# Nanobody side-chain swaps against a Bacteroidota transposase

The site on this Bacteroidota transposase posed a problem of mixed chemistry. Its helices presented opposite charges (target K32 and D35) near aromatic and aliphatic side chains (target Y29, Y53 and L28), while a loop offered polar groups (target N38 and K39). A binder had to cover the nonpolar patches without stranding the polar groups among them.

Target sequence: MIGSNTRVCIYPKDVQRITGKTYRQARLYLNKVKDNLNKEPHQLISIEEFCGYSGLQMEHVLRCIVG

Starting nanobody: QVQLQESGGGLVQAGGSLRLSCAASGNIDSNSKMGWYRQAPGKERELVASISSRGYTKYADSVKGRFTISRDNAKNTVYLQMNSLKPEDTAVYYCAAREPPKDIDPSPSDNEYNYWGQGTQVTVSS

Predicted complex (target, then binder):
């Protein structure tokens, strides 16, 4: 079954696009978010989780990662 | 300023149960991770359990299956239900909170718990 066509997870490339930081900085940030969430390294970060931690509005973030 | 107050410690026989509570006061960030650490005499403080703002939990191997951490966000309170207690669970139990990283740039303090309670004694007799 194809779930939502809207992507629900955020990746370092997305964070790089949103923030203007390097890929490495984006990856390190997401790893810190993951650790604060008690997630394992292989687990994914949702857009909602990223928004909660970064303070960015969901609507703004979604525009950067759709498509 | 955030303050953490533990309660619920005491003396209990092996096999018994206790429930610890930790109430956070002040302006704690709702995305904070909260947890319980313990320190027995002559030993280093160790993680017992933690729970993220989204409800994801972690447990020390020594307590898995016996202890359950939970939180009530409306009360800014975290709980530790301790079942099947053993004498080796005897320790001072500390509540701790770690606020989320605020800055995308790395910081050594991003990995540290920001707030600690005063501790509550748990003693398990054989």
């Amino acid at each position: 079954m194809i779930g939502s066509n809207t992507r629900v997870c955020i990746y370092p490339k997305d964070v790089q696009r949103i923030t203007g930081k390097t890929y490495r900085q984006a990856r390190l940030y997401l790893n810190k978010v993951k650790d604060n969430l008690n997630k394992e390294p292989h687990q994914l970060i949702s857009i909602e989780e990223f928004c909660g931690y970064s303070g960015l509005q969901m609507e703004h973030v979604l525009r950067c990662i759709v498509g | 300023q955030v303050q953490l107050q533990e309660s619920g410690g005491g003396l209990v026989q092996a096999g018994g149960s206790l429930r610890l509570s930790c109430a956070a006061s002040g302006n704690i960030d709702s995305n904070s991770k909260m947890g319980w650490y313990r320190q027995a005499p002559g030993k280093e403080r160790e993680l017992v359990a933690s729970i993220s703002s989204r409800g994801y939990t972690k447990y020390a191997d020594s307590v898995k299956g016996r202890f359950t951490i939970s939180r009530d966000n409306a009360k800014n309170t975290v709980y530790l239900q301790m079942n099947s207690l053993k004498p080796e669970d005897t320790a001072v139990y500390y509540c701790a909170a770690r606020e989320p990283p605020k800055d995308i740039d790395p910081s050594p303090s991003d990995n540290e718990y920001n707030y600690w309670g005063q501790g509550t004694q748990v003693t398990v007799s054989s």

Numbering runs sequentially along each chain rather than by an antibody scheme, and residues belong to the binder unless marked as the target's. All structures and outcomes came from computational prediction, and none was confirmed by experiment. Each variant was built on, and compared with, the best design so far, called the reference.

## Y56→R and P106→V

In CDR2, Y56 lay against target K39 and hydrogen-bonded to target N38 and E49. In CDR3, P106 only grazed target K32. The variant ranked far better and became the reference.

R56 kept the backbone bond to target N38 and rested on target N38 and K39, while V106 packed against target L28, Y29 and K32. New backbone hydrogen bonds joined K102 to target Y53, and D103 to target Y29 and S54. Valine probably filled a nonpolar patch and let CDR3 settle, although neither swap was tested alone.

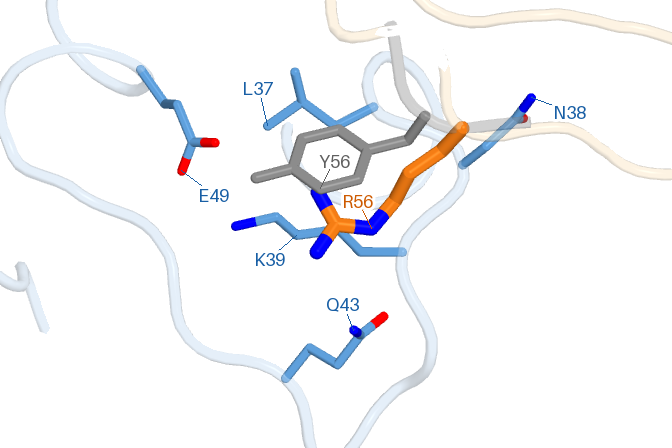
Y56→R beside target N38, K39 and E49, with the old side chain gray, the new one orange and target residues blue. Each close-up shows one of several predicted models, with close polar atoms joined by dashes; the text follows the consensus of the predictions, so the two can differ.

## R56→Y, R98→Q and N114→Q

R56 rested on target N38 and K39, R98 in CDR3 formed a salt bridge with target D35, and N114 had no lasting contact. The modelled interface deteriorated.

Y56 shifted to target L37, and Q98 hydrogen-bonded to target D35 and N36. K102 lost its bonds to target G52 and Y53, which may have outweighed those gains.

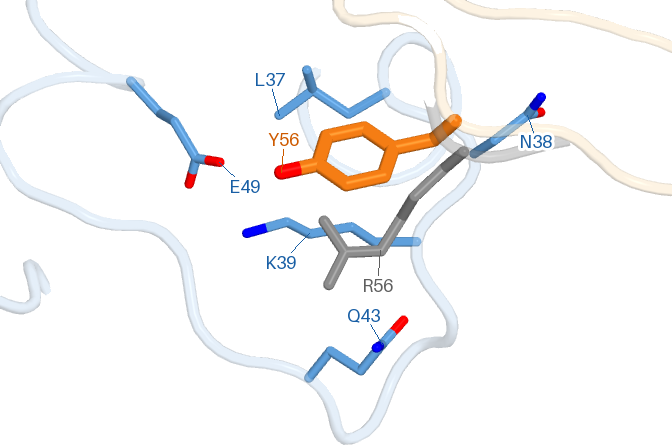
R56→Y near target L37, N38 and K39.

## S52→T, K102→L and D105→N

S52 in CDR2 bonded to the backbone of target L37, K102 held target G52 and Y53, and D105 paired with target K21. This combination was predicted to bind far worse.

No reliable pose emerged. Threonine's extra methyl may have crowded the target loop, but the cause could not be isolated.

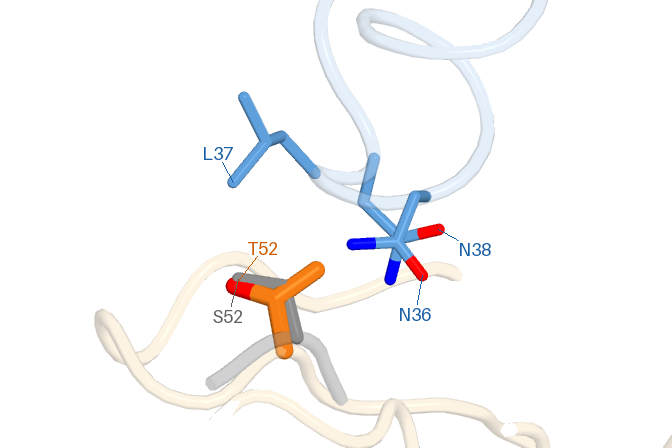
S52→T near target N36, L37 and N38, overlaid on the reference pose.

## S52→D and D110→F

S52 sat against target L37 and N38, and D110 in CDR3 against target K32. The pair ranked far worse.

The model could not place the binder with confidence. Aspartate cannot normally donate a hydrogen bond to a backbone carbonyl as serine can, and phenylalanine removed a charge beside a lysine. Either could have mattered.

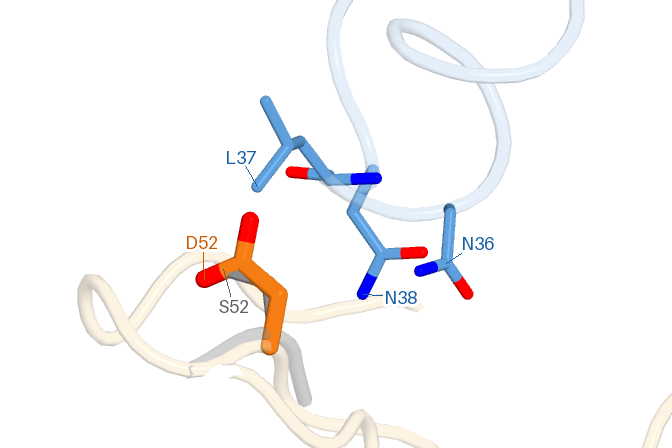
S52→D near target N36, L37 and N38.

## D105→T and N111→Y

D105 formed a salt bridge with target K21, and N111 in CDR3 hydrogen-bonded to target K32. The modelled interface deteriorated sharply.

T105 scarcely reached its lysine, and Y111 touched target K32 without bonding. The backbone bonds of K102 and D103 also went, suggesting that CDR3 had shifted.

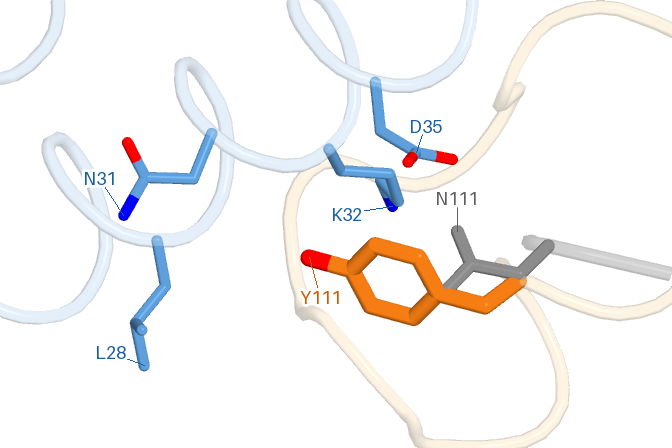
N111→Y near target L28, K32 and D35.

## S50→R and P100→L

S50 in CDR2 held target N38 through both backbone and side chain, while P100 in CDR3 lay on target Y53. Predicted binding was far worse.

No dependable pose was found. Arginine may have been too large for the serine's place, or CDR3 may have needed proline's rigidity.

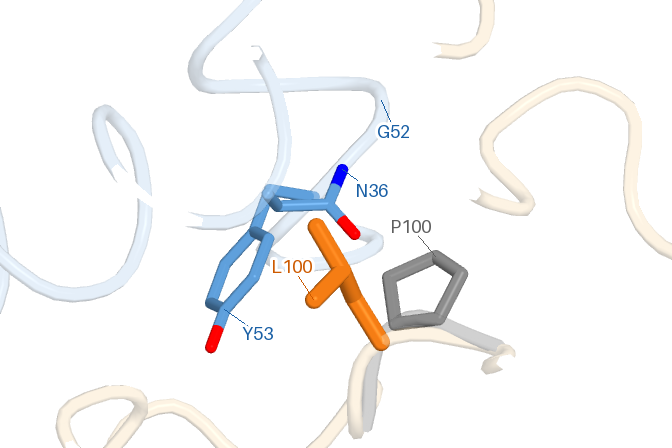
P100→L near target N36, G52 and Y53, overlaid on the reference pose.

## R98→N and D105→E

Both old residues made salt bridges, R98 with target D35 and D105 with target K21. The variant ranked worse.

N98 made only a backbone bond to target N36, and the longer E105 hardly met target K21 despite keeping the charge. E112 came near target D35, a possible repulsion, and K102 lost its bonds.

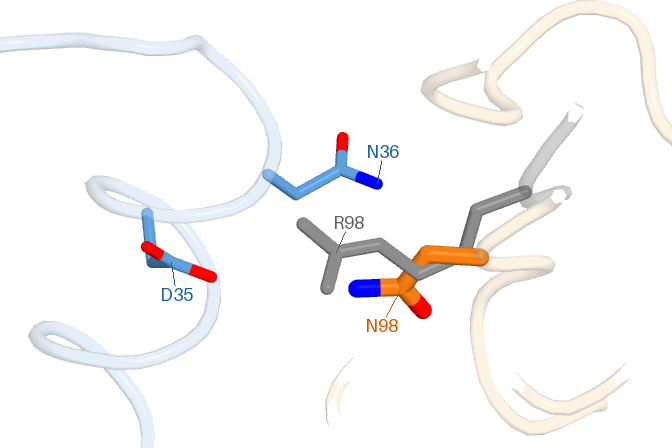
R98→N near target D35 and N36.

## T57→S, R98→P and D110→G

T57 in CDR2 brushed target N38, R98 paired with target D35, and D110 leaned on target K32. With these swaps, the design was predicted to bind far worse.

S57 remained marginal, P98 made no lasting contact and G110 barely reached the lysine. P100 and K102 both let go of target Y53, so proline and glycine may have reshaped CDR3.

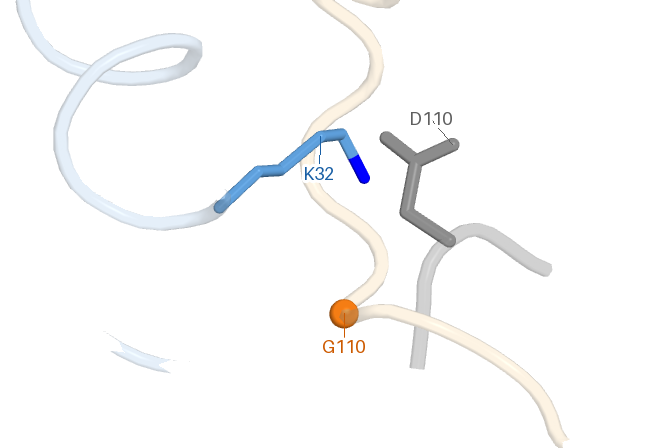
D110→G near target K32, with the reference overlaid on the variant's pose.

## N31→D, S50→R and R56→W

N31 in CDR1 touched target G52, while S50 and R56 both bonded to target N38. The result ranked far worse.

The pose was too uncertain to read. Two bulkier side chains beside target N38 plausibly caused crowding.

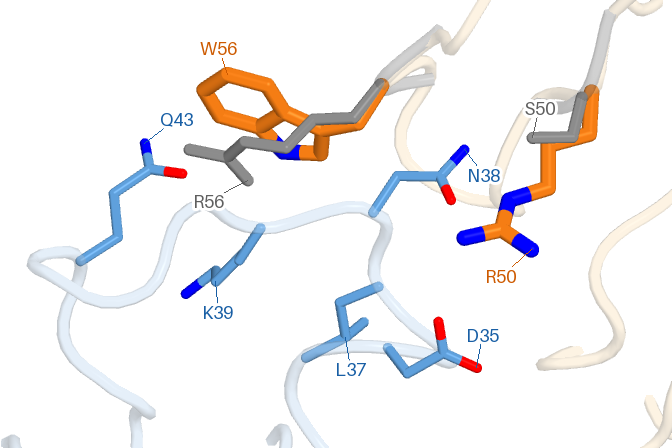
R56→W and S50→R near target L37, N38 and K39, overlaid on the reference pose.

## R54→Y and V106→I

R54 in CDR2 skimmed target L37, E48 and E49, and V106 sat on target L28, Y29 and K32. A large deterioration of the modelled interface followed.

Y54 gained packing on target L37 and E49, but I106 lost steady contact and K102 lost its bonds. The patch may have had no room for one more carbon.

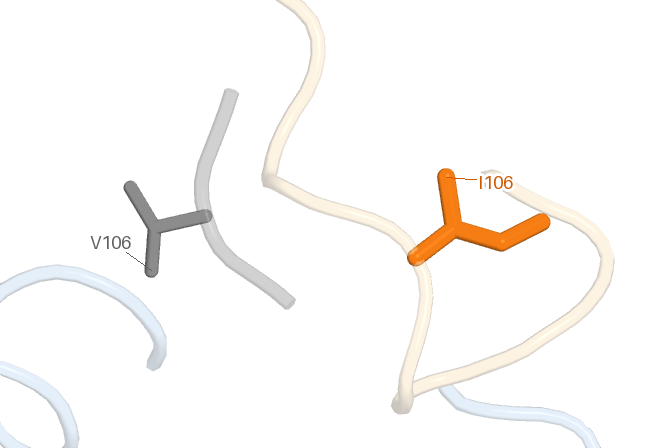
V106→I with the reference overlaid on the variant's pose and no target residue near enough to draw.

## R54→I and R56→K

R54 lay loosely by target L37, E48 and E49, and R56 on target N38 and K39. This variant ranked far worse.

I54 packed on target L37 and K56 reproduced arginine's contacts, yet K102 and D103 lost bonds to the target. The local contacts did not explain this, though less positive charge near the target glutamates may have contributed.

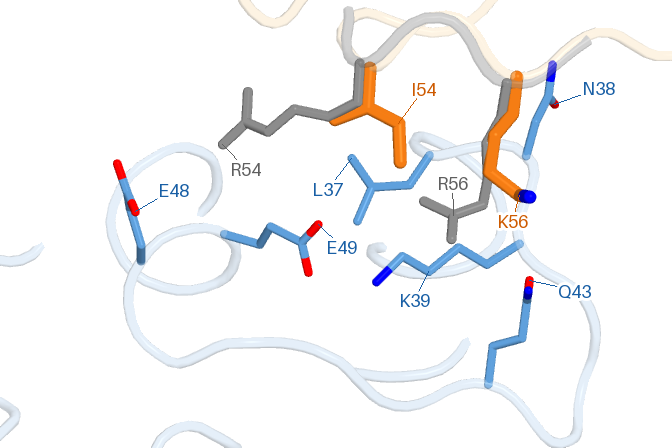
R56→K and R54→I near target L37, N38, K39, E48 and E49.

## K102→L and N111→D

K102 bonded to the backbone of target G52 and Y53, and N111 to target K32. The swaps left predicted binding far worse.

L102 made no stable contact, D111 only skirted target K32 and D35, and D103 lost its backbone bonds. Leucine could not replace a polar side chain's bonding, and target D35 may have repelled the new aspartate.

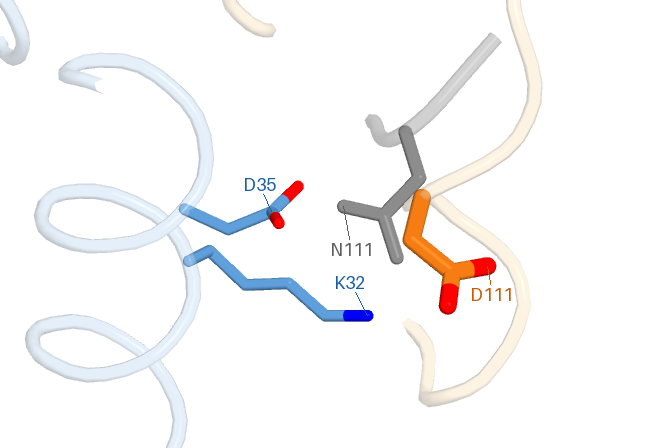
N111→D near target K32 and D35.

## I51→S, P100→H and N111→T

I51 in CDR2 barely met target N38, P100 rested on target Y53, and N111 bonded to target K32. The three together ranked far worse.

No trustworthy pose resulted. Losing proline may have loosened CDR3, and position 51 usually supports the nanobody's core.

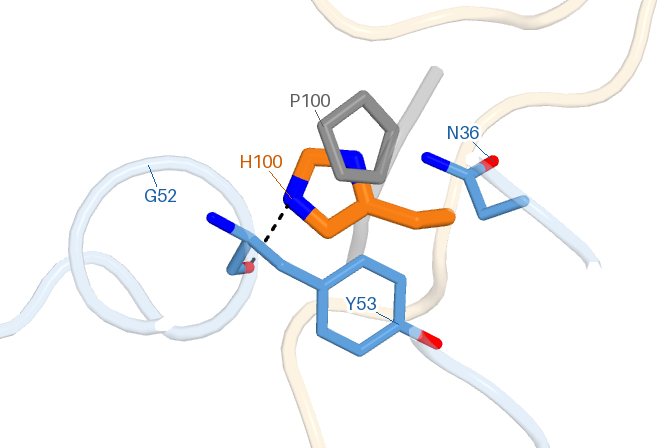
P100→H near target N36, G52 and Y53.

## K33→G and D110→N

K33 in CDR1 engaged target D35, N36 and N38, while D110 touched target K32. The design was predicted to bind far worse.

Its placement was unresolved. Glycine removed a side chain that spanned the target's helix and loop, probably the more drastic change.

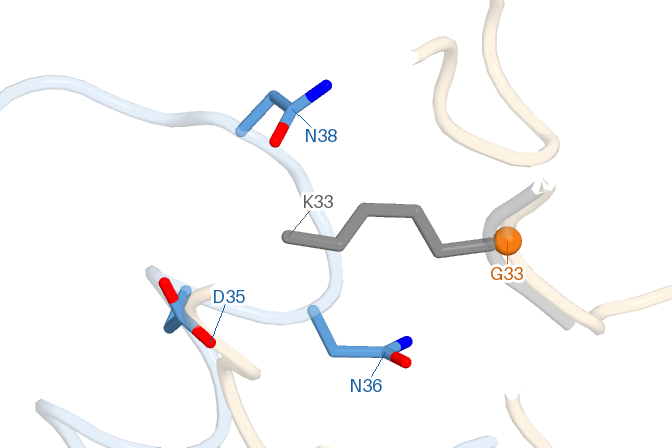
K33→G near target D35, N36 and N38, overlaid on the reference pose.

## N31→K, S52→N and I104→L

N31 touched target G52, S52 bonded to target L37, and I104 in CDR3 packed on target T19 and K21. The ranking was far worse.

The model settled on no credible pose. As with threonine and aspartate, a larger residue at 52 was a suspect, though never tested alone.

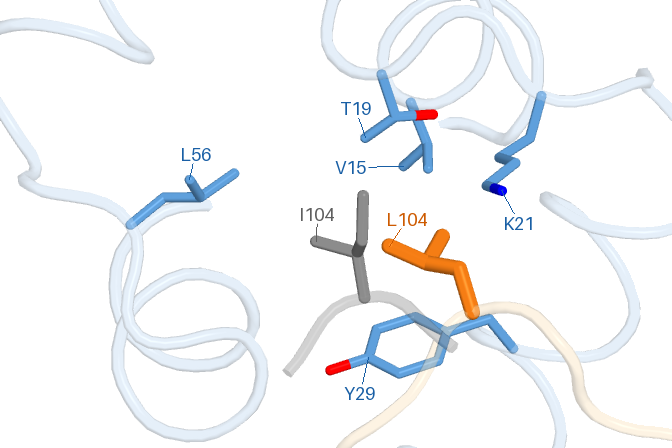
I104→L near target T19, K21, Y29 and L56.

## I28→L, R98→V and D105→N

I28 in CDR1 had no regular contact, while R98 and D105 formed salt bridges with target D35 and K21. The modelled interface improved, and this variant became the reference.

L28 stayed off the target, V98 grazed target N36, and N105 hydrogen-bonded to target K21. N111 now bonded to target D35, Y53 and the K32 backbone. Valine may have made room for this network while preserving the CDR3 backbone bonds, unlike the earlier replacements at 98, but no single swap could be credited.

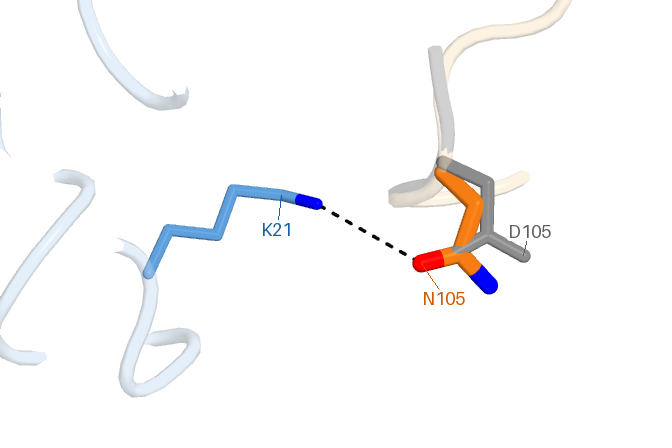
D105→N beside target K21.

## R54→H and N111→F

R54 lightly touched target L37, E48 and E49, and N111 bonded to target K32, D35 and Y53. Binding was predicted to be far worse.

H54 stayed peripheral, F111 found no steady partner, and D103 lost its bond to target Y29. A phenyl ring presumably could not stand in for the amide's hydrogen bonds.

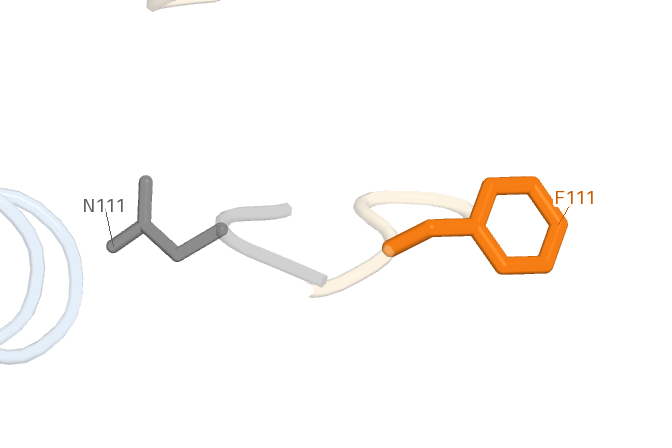
N111→F with the reference overlaid on the variant's pose and no target residue near enough to draw.

## R54→I, V98→R and V106→P

R54 skimmed target L37, E48 and E49, V98 grazed target N36, and V106 covered target L28, Y29 and K32. The variant ranked far worse.

I54 packed on target L37 and R98 regained its salt bridge, but P106 made only glancing contact. K102 and D103 lost bonds, consistent with valine having helped seat CDR3.

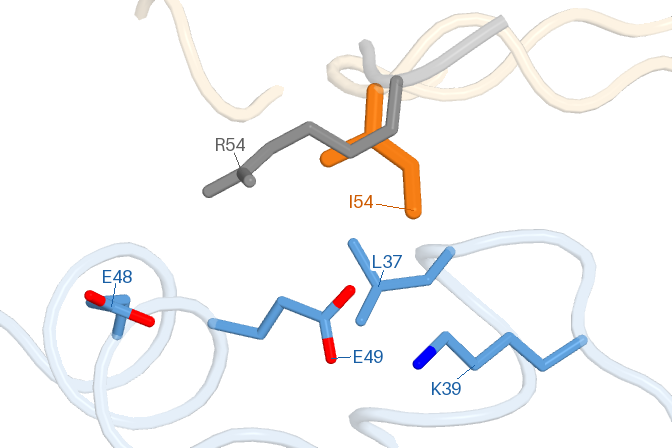
R54→I near target L37, E48 and E49.

## R56→Y, N105→D and V106→P

R56 lay on target N38 and K39, N105 bonded to target K21, and V106 packed on target L28, Y29 and K32. The modelled interface deteriorated greatly.

Y56 kept the backbone bond to target N38 and D105 restored its salt bridge, but P106 held only target L28. K102 and D103 again lost bonds. Since an earlier variant with Y56 and V106 suffered less, losing valine was the likelier main cause.

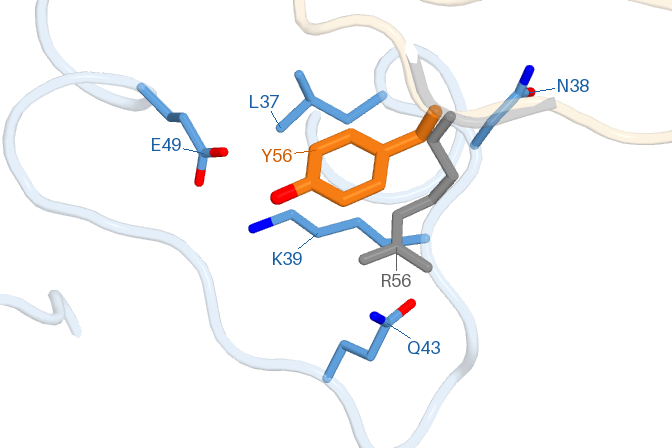
R56→Y near target L37, N38 and K39.

## What the target wants from a binder

The best design carried I28→L, Y56→R, R98→V, D105→N and P106→V. It ranked far better than the start, with a confidently predicted interface.

Final sequence: QVQLQESGGGLVQAGGSLRLSCAASGNLDSNSKMGWYRQAPGKERELVASISSRGRTKYADSVKGRFTISRDNAKNTVYLQMNSLKPEDTAVYYCAAVEPPKDINVSPSDNEYNYWGQGTQVTVSS

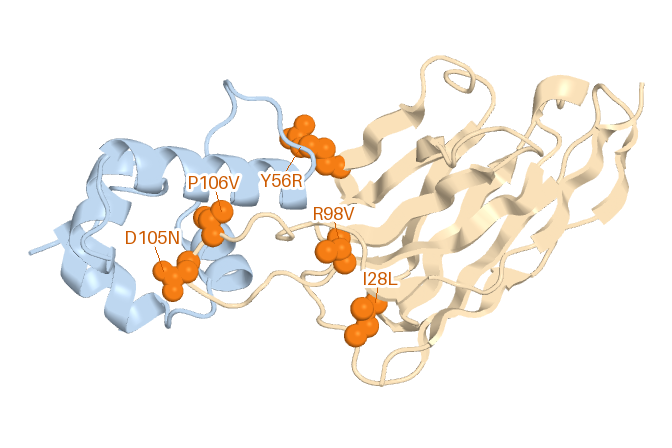
The final complex, with the target pale blue, the binder pale orange and side chains that differ from the start as orange spheres.

Around target D35 to K39, the predictions favored small hydroxyl side chains at S50 and S52 and long basic ones at K33 and R56, with R54 retained near the target glutamates. In CDR3 they favored P100 and P101 on target Y53, I104 on target T19 and L56, and a compact valine at 106 on target L28, Y29 and K32. Neutral amides at 105 and 111 suited target K21 and D35, alongside valine at 98 and aspartate at 110.

The clearest pattern involved the backbone bonds from K102 and D103 to target Y29, Y53 and S54: every worse variant with a readable pose lost at least one. The predictions favored preserving these over restoring salt bridges, and disfavored enlarging 50 or 52, removing P100 or K33, and placing aromatics at 111. Because swaps always came in groups, each single-position preference remains an inference.